Engineer: This site looks awkward. A DUF3887 domain-containing protein from Planktothricoides offers a greasy patch of leucine, isoleucine and valine, but glutamates, an aspartate and several asparagines surround it. A binder has to bury oil while satisfying charge and hydrogen bonds. Here are the two chains.

Target: MKTSISLCLFGSLVFGTAIPAYAQAYSDVAYPEILAQSQTSEAIAQELIRLMAEGDFETAATKYDAEQKVTAENLEAEWSKFIQQNGDFKQQVEIRENLGNAVVITCEFEKQTIDLIVVLNEANEVISLNLPEN

Starting binder, a 69-residue minibinder: SNNLYSAFISKPVQRLGTDLVKWFLKNKHLYSKEEIMDIVDEIADKKDLSDEEREYIEKLMRLMVDNSQ

Backbone model:
Amino acid sequence: MKTSISLCLFGSLVFGTAIPAYAQAYSDVAYPEILAQSQTSEAIAQELIRLMAEGDFETAATKYDAEQKVTAENLEAEWSKFIQQNGDFKQQVEIRENLGNAVVITCEFEKQTIDLIVVLNEANEVISLNLPEN
Amino acid sequence: SNNLYSAFISKPVQRLGTDLVKWFLKNKHLYSKEEIMDIVDEIADKKDLSDEEREYIEKLMRLMVDNSQ
């Protein structure tokens, strides 16, 4: 497990075993993938917000997990209501937080600055774009 | 920030987090903020999550609950 890099990664990763062995094997193999996942989740979240802000709701809808049954029409209606409340989108300011599969992006609108949250599933498909009310 | 912290959480625990978010989105109108976090705590206890796993799940769900205002 400690020299673990090659063999434990492919055939000997055993779920349901002692927690230290599980945690160690996961840490050894997962760190580069999890770092890459964090960069990927940031890119996906930023692109989704850009697509929404550009009014490309068709492409935005394609980013969603099909199980969510999100349509371009749903996204347009939600985004339009949000814009009516907060004014036009201006820019993404920063990534405030990244939990791996949940990315918090601070965005500037005409009336105020609001944190938007994008949550992804394990396949990097969107399950939520959280647009705070009011 | 806790970006690197969440990079070490196992995929089964990340899936639990994703499932809880999906549940929350469907059910948030039925529960208070406190009731949702109580349910999350009960699930974390039932799943026997480590301290790190529980912190990840609770932070994720707190983020969703607080941002839904």

Analyst: Every binding call here is inferred from predicted structures, and nothing was measured. In the starting model, helix 3 of the binder carries the oily contact: its L60 and L63 sit on the target's L99, and M64 on the target's V119. Binder K59 pairs with the target's E97, and R15 on helix 1 with the target's E122. The N-terminal loop adds contacts around the target's I34 and N98.

Engineer: Start with P12S, at the beginning of helix 1. P12 has no steady target contact. Does P12S weaken or strengthen binding to the target?

Analyst: Neither; predicted binding is steady, and the baseline keeps P12. S12 touches nothing steadily either, which fits the flat result. The pose shifts a little, and binder F8 loses the target's Y31.

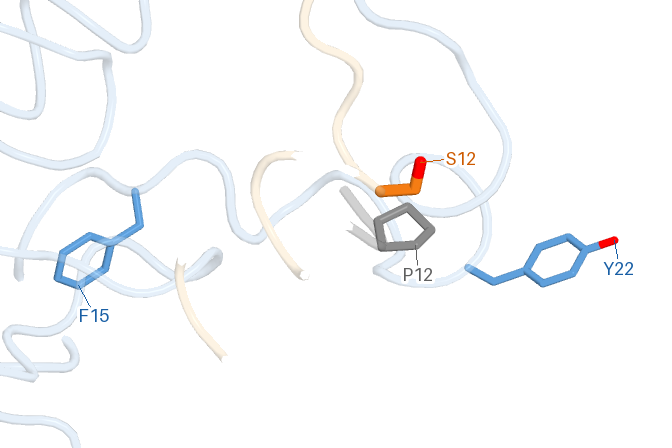
Close-up of P12S, with the old side chain gray, the new one orange, and the target's F15 and Y22 blue. In every panel, a dashed line is a polar contact in that particular model; a bond that most other predictions lack is treated as absent in the text.

Engineer: Next, I9K, L25A and M64S together. I9, in the loop, grazes the target's I34; L25, on helix 1, grazes I127 and S128; M64, on helix 3, packs against V119. Would that variant bind more tightly or more loosely than the baseline?

Analyst: More loosely, by prediction, so the baseline stands. The model gives no pose firm enough to read new contacts from. All three swaps remove oily surface, which may be the trouble, but they can't be separated.

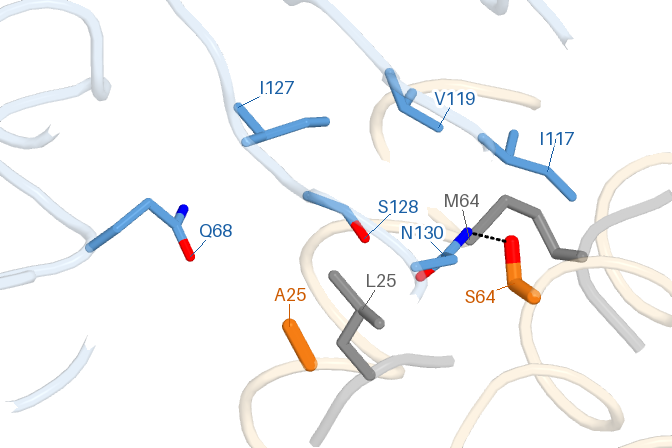
Close-up of M64S and L25A, with the target's Q68, I117, V119, I127, S128 and N130.

Engineer: Now F8Y, L60F and L63M. Loop residue F8 packs on the target's Y31. On helix 3, L60 packs on L99, and L63 on L99, V104 and I117. Does this cost us anything in binding?

Analyst: Yes, some binding is lost in the prediction, and the baseline is unchanged. Yet F60 spreads over the target's L99, N101, A102 and V119, M63 keeps all its partners, and binder Y5 gains L99. Only Y8 comes away empty. The contacts don't explain the drop; more of them isn't automatically better.

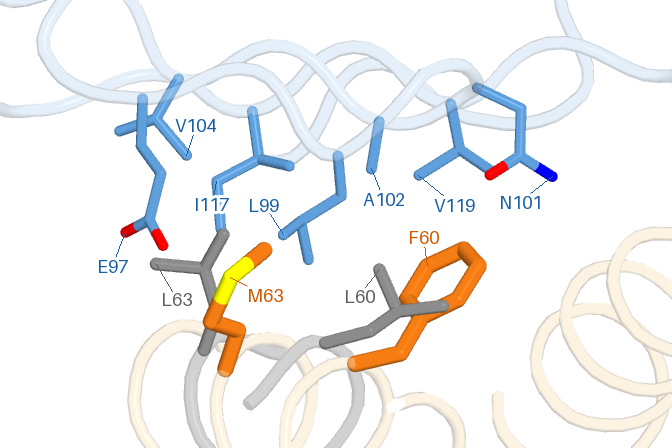
Close-up of L63M and L60F, with the target's E97, L99, N101, A102, V104, I117 and V119.

Engineer: P12S returns, joined by Q14I on helix 1 and K59R on helix 3. Q14 only brushes the target's N101, while K59 holds a salt bridge to E97 and packs on L99. Weaker or stronger?

Analyst: Stronger, as modelled. S12, I14 and R59 all carry forward into the new baseline. I14 now packs on the target's N101, and R59 keeps both the E97 salt bridge and L99. Elsewhere, F8, R15 and T18 each lose a contact. Since P12S alone was neutral, the gain probably involves Q14I, K59R or both.

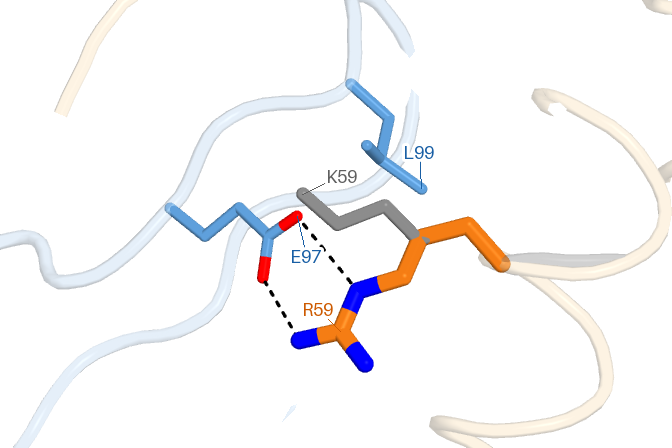
Close-up of K59R, with the old binder laid onto the new pose and the target's E97 and L99 shown.

Engineer: On that baseline, take F8M, K11E and M64F. F8 packs on the target's F10, K11 on helix 1 has a salt bridge to E33, and M64 now rests on N130. Tighter or looser?

Analyst: Much looser, according to the prediction, so the swaps are dropped. F64 actually reaches more of the target: I117, V119, S128 and N130. M8 finds nothing steady, and E11 ends up close to the target's E122. Two negative charges side by side are a likely cost, though the trio doesn't isolate it.

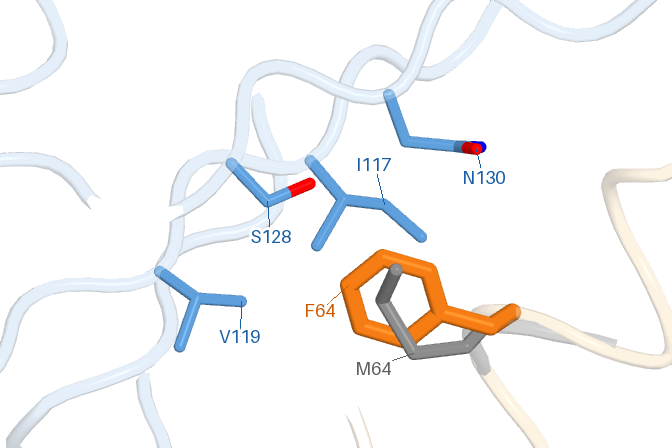
Close-up of M64F, with the old binder laid onto the new pose and the target's I117, V119, S128 and N130 shown.

Engineer: Then S6F, L25S and Y56F. S6, in the loop, skims the target's I34 and S38; L25 skims I127 and S128; Y56, on helix 3, packs on L99 and hydrogen-bonds to N101. Is there a cost?

Analyst: No cost; predicted binding improves, and F6, S25 and F56 join the baseline. F6 lightly touches the target's I34 and L99, S25 touches nothing steadily, and F56 keeps L99 without the hydrogen bond. K11 and R15 now pack on the target's E122, while K22 loses a salt bridge to E67. The ring at 56 seems to matter more than its hydroxyl, at least in this company.

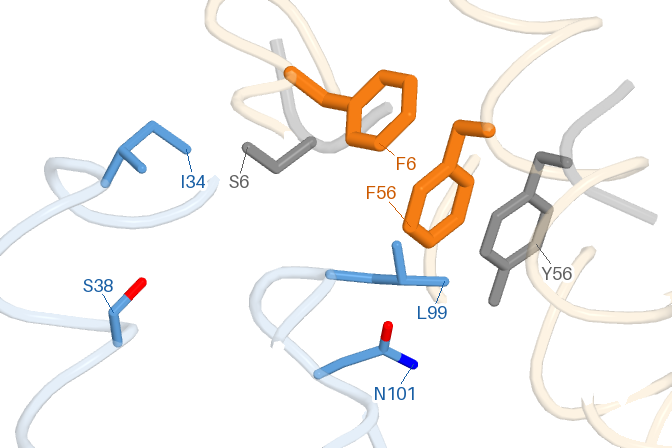
Close-up of S6F and Y56F, with the target's I34, S38, L99 and N101.

Engineer: What about Y5F, F8I and V13R? Y5, in the loop, packs on the target's I34 and L35. F8, also in the loop, and V13, on helix 1, have no steady contact. Does the set weaken or strengthen binding?

Analyst: It weakens it, in the model's estimate, and the baseline holds. The binder settles into a different pose, where none of the three new residues has a steady target contact. Losing Y5's packing may contribute, but the changed pose hides which swap is responsible.

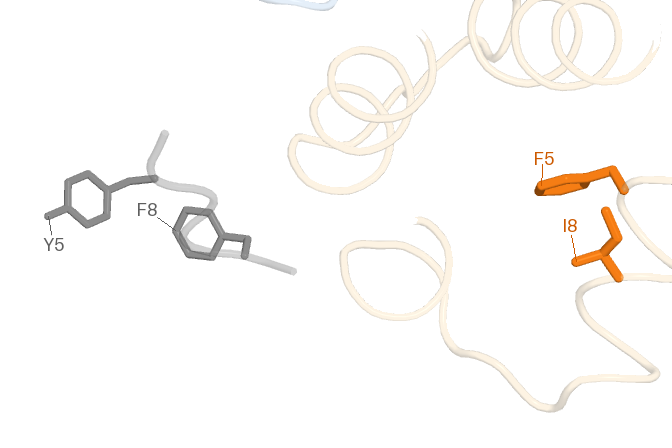
Close-up of F8I and Y5F, with the old binder laid onto the new pose and no target residue close enough to be drawn.

Engineer: A single swap at the chain's last residue: Q69M. Q69 just grazes the target's E133 and N134. Tighter or looser than the baseline?

Analyst: Tighter, the prediction says, and M69 is carried forward. It makes no steady contact itself. Its neighbour S68 gains a hydrogen bond to the target's N130, which may help, but the contacts don't show how the swap would cause that.

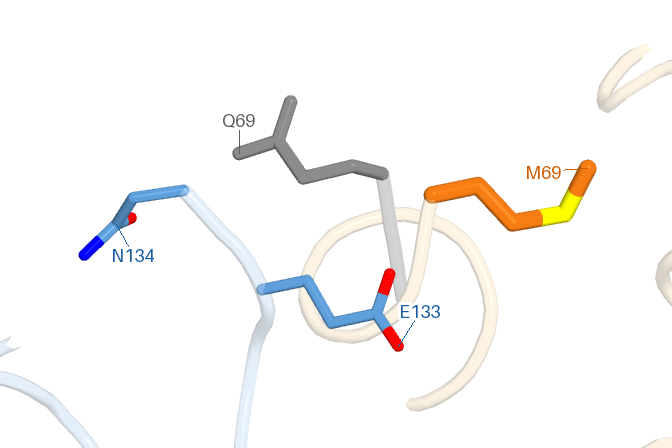
Close-up of Q69M, with the target's E133 and N134.

Engineer: Now Y5M, K22E and L63A. Y5 currently has no steady contact. K22, on helix 1, pairs with the target's D65 and packs on I127; L63 packs on E97, L99 and V104. Does this set cost binding?

Analyst: Yes, a great deal by prediction, so none of it is kept. No trustworthy pose emerges, so the new contacts are unknown. K22E would put a negative charge where a positive one faced the target's aspartate, and L63A gives up oily bulk. Either could hurt, and the set can't say which.

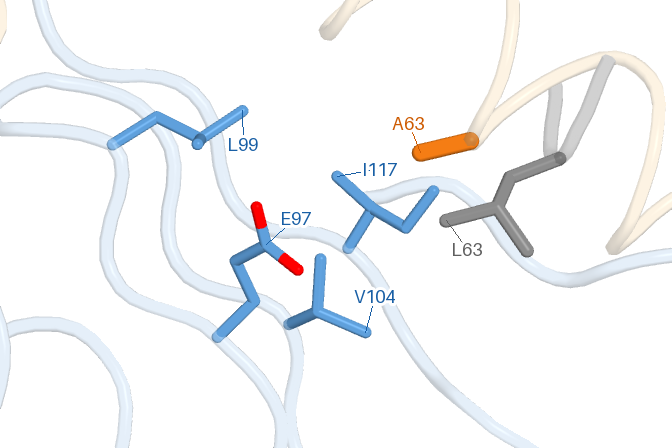
Close-up of L63A, with the target's E97, L99, V104 and I117.

Engineer: Next, Y5E, L60M and N67V. Y5 is still without a steady contact, and L60 packs on the target's L99. N67, on helix 3, hydrogen-bonds to the backbone of D115 and to N130, and packs on I117 and P132. Weaker or stronger?

Analyst: Far weaker, as computed, and the baseline stays put. Again there is no reliable pose to inspect. Valine's side chain can't hydrogen-bond, so N67V plausibly forfeits both of those bonds, but the other two swaps may share the blame.

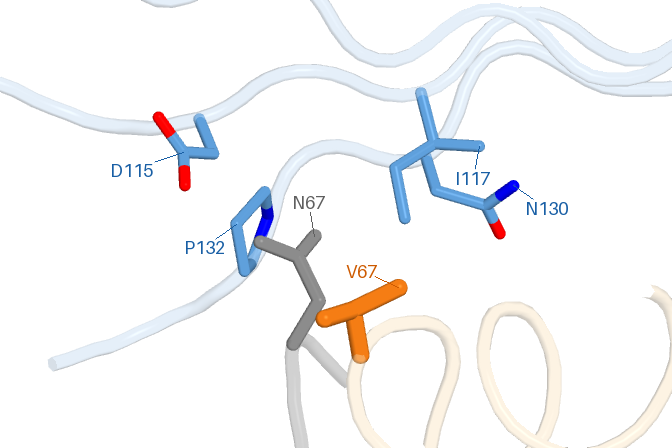
Close-up of N67V, with the target's D115, I117, N130 and P132.

Engineer: Then L60F by itself, with L60 still packed on the target's L99. Would this variant bind more tightly or more loosely?

Analyst: Far more loosely, on the model's reckoning, so L60 remains. The pose is too uncertain to list what F60 touches. As the only change, it owns the loss; the likeliest reason is that a bulky ring fits poorly where leucine sits.

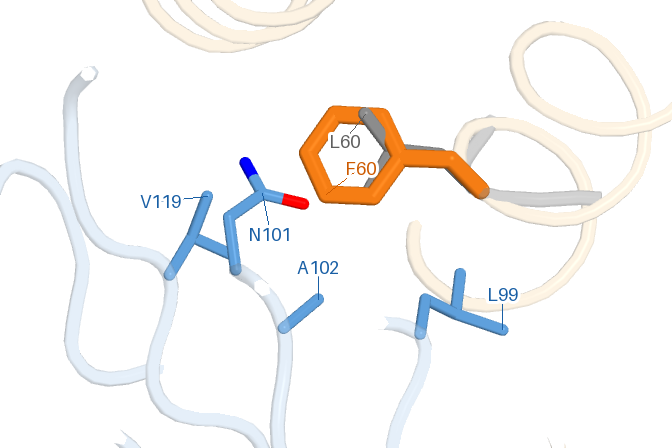
Close-up of L60F, with the variant laid onto the earlier design's pose and the target's L99, N101, A102 and V119 shown.

Engineer: Now N3F with R59N. N3, in the loop, brushes the target's E97 and N98. R59 has its salt bridge to E97 and packs on L99. Do we lose anything?

Analyst: Yes, a large loss is predicted, and both swaps are discarded. N59 merely grazes the target's L99, and F3 has no steady partner. F8 picks up the target's Y26, while K11 lets go of E122. Asparagine carries no charge to answer E97, a probable part of the loss, though N3F can't be cleared.

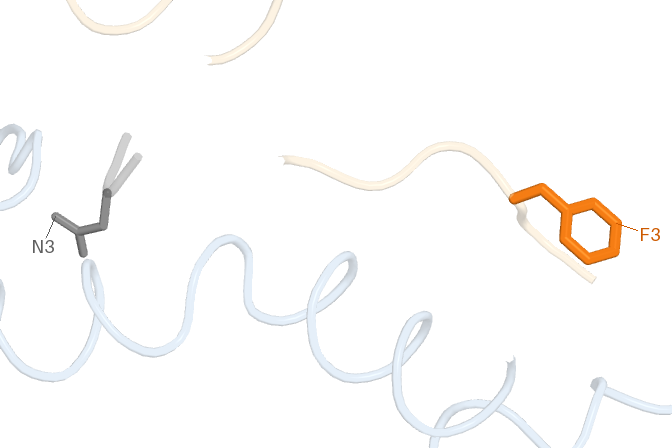
Close-up of N3F, with the old binder laid onto the new pose and no target residue close enough to be drawn.

Engineer: S10P, in the loop, and D19E, on helix 1. Neither old residue has a steady target contact. Does the pair weaken or strengthen binding?

Analyst: Strengthens it, by prediction, so P10 and E19 enter the baseline. Neither touches the target steadily, and K22 even loses D65 and I127 as the pose shifts. The contacts offer no explanation for the gain.

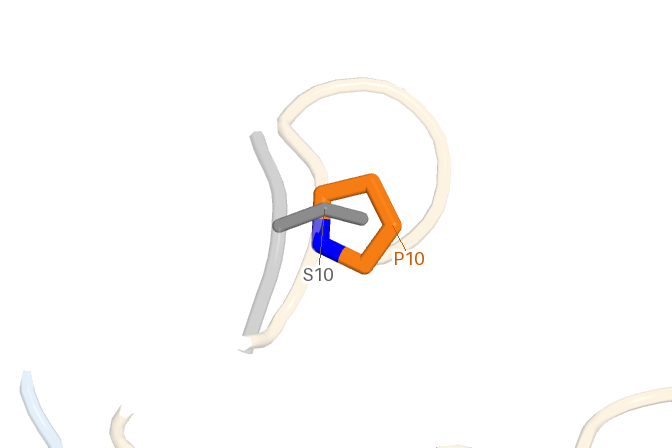
Close-up of S10P, with no target residue close enough to be drawn.

Engineer: Next, N3E, L4A and L63I. N3 now hydrogen-bonds to the target's S38 and packs on S38 and N98. L4, beside it, grazes I34, and L63 packs on E97, L99 and V104. Tighter or looser?

Analyst: Much looser in the prediction; the baseline keeps all three old residues. I63 holds its partners and even adds the target's I117, whereas E3 and A4 have no steady contact. That points towards the loop, where losing the polar contact with S38 may hurt, but it isn't proof.

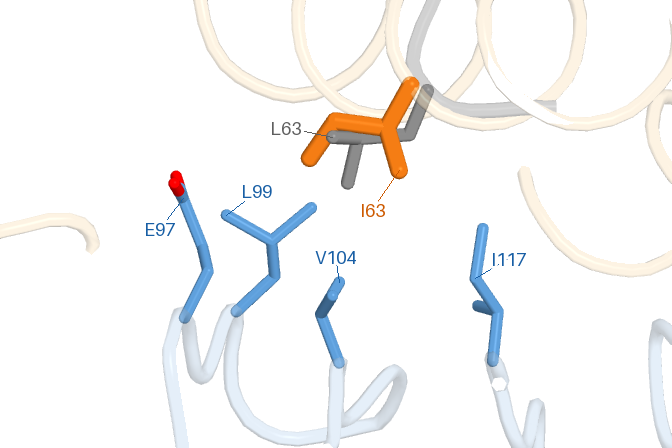
Close-up of L63I, with the target's E97, L99, V104 and I117.

Engineer: And L4I, F6Y and L60F? L4 grazes the target's I34, while F6 and L60 both pack on L99. Any cost to binding?

Analyst: Yes, a heavy one is expected, and the baseline doesn't move. Y6 stays on the target's L99, and F60 covers L99, A102 and V119, but I4 has nothing steady. K11 and I14 lose E122, and L63 loses E97. L60F was harmful alone, so it is a fair suspect here, without clearing the others.

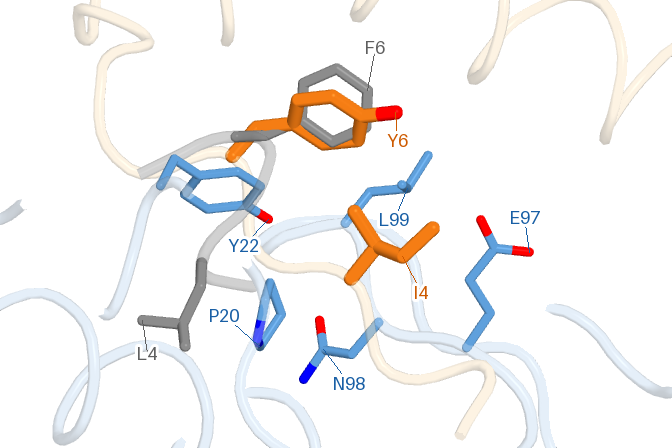
Close-up of L4I and F6Y, with the old binder laid onto the new pose and the target's P20, Y22, E97, N98 and L99 shown.

Engineer: N3I, A7G and L60M, then. N3 has its hydrogen bond to the target's S38 and packs on S38 and N98; A7, in the loop, packs on I34; L60 packs on L99. Weaker or stronger?

Analyst: Much weaker, as predicted, so nothing changes in the baseline. I3 only skims the target's E42 and N98, G7 only skims I34, and M60 packs on L99 and A102. Isoleucine's side chain can't replace the hydrogen bond to S38, one plausible reason among three swaps.

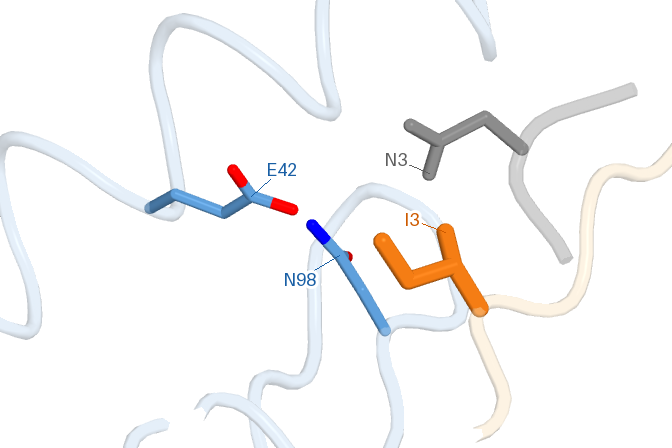
Close-up of N3I, with the old binder laid onto the new pose and the target's E42 and N98 shown.

Engineer: So which design ends up on top?

Analyst: The baseline set by S10P and D19E. Relative to the start it carries S6F, S10P, P12S, Q14I, D19E, L25S, Y56F, K59R and Q69M, and it is predicted to bind far better.

Final binder: SNNLYFAFIPKSVIRLGTELVKWFSKNKHLYSKEEIMDIVDEIADKKDLSDEEREFIERLMRLMVDNSM

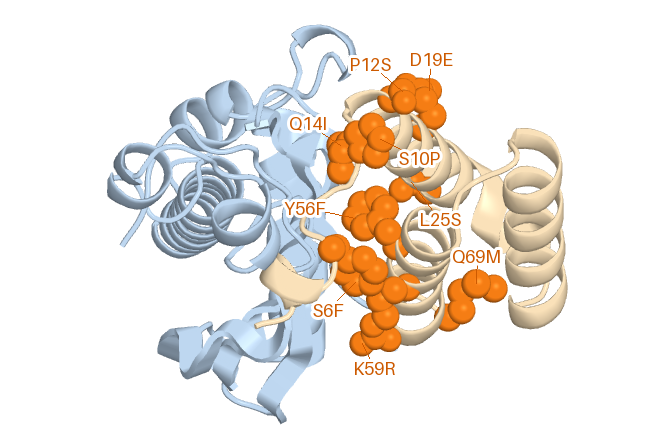
The whole final complex, with the target pale blue, the binder pale orange, and the side chains that differ from the start as orange spheres.

Engineer: What does this target want from a binder?

Analyst: The predictions favor an oily ridge on helix 3 that meets the target's L99, V104 and I117. Leucine at 60 is the clearest case: phenylalanine hurts even alone, and methionine appears only in losing sets. Keep leucine at 63 and methionine at 64 too, though their replacements were never tested singly. Phenylalanine suits 56 and 6, both resting on L99.

Around that ridge, match the acids. Arginine at 59 answers the target's E97, and basic residues at 11 and 15 face E122. Glutamate at 11 or 22 features only in sets that lose badly, so avoid adding negative charge there.

Keep asparagine at 3 for the target's S38, and at 67 for D115 and N130. Their replacements all fall in losing sets, so that advice is likely rather than proven.

Finally, don't judge by contact alone. Q69M helps without a steady contact of its own, S10P and D19E do so as a pair, and some losing variants touch more of the target than the baseline does.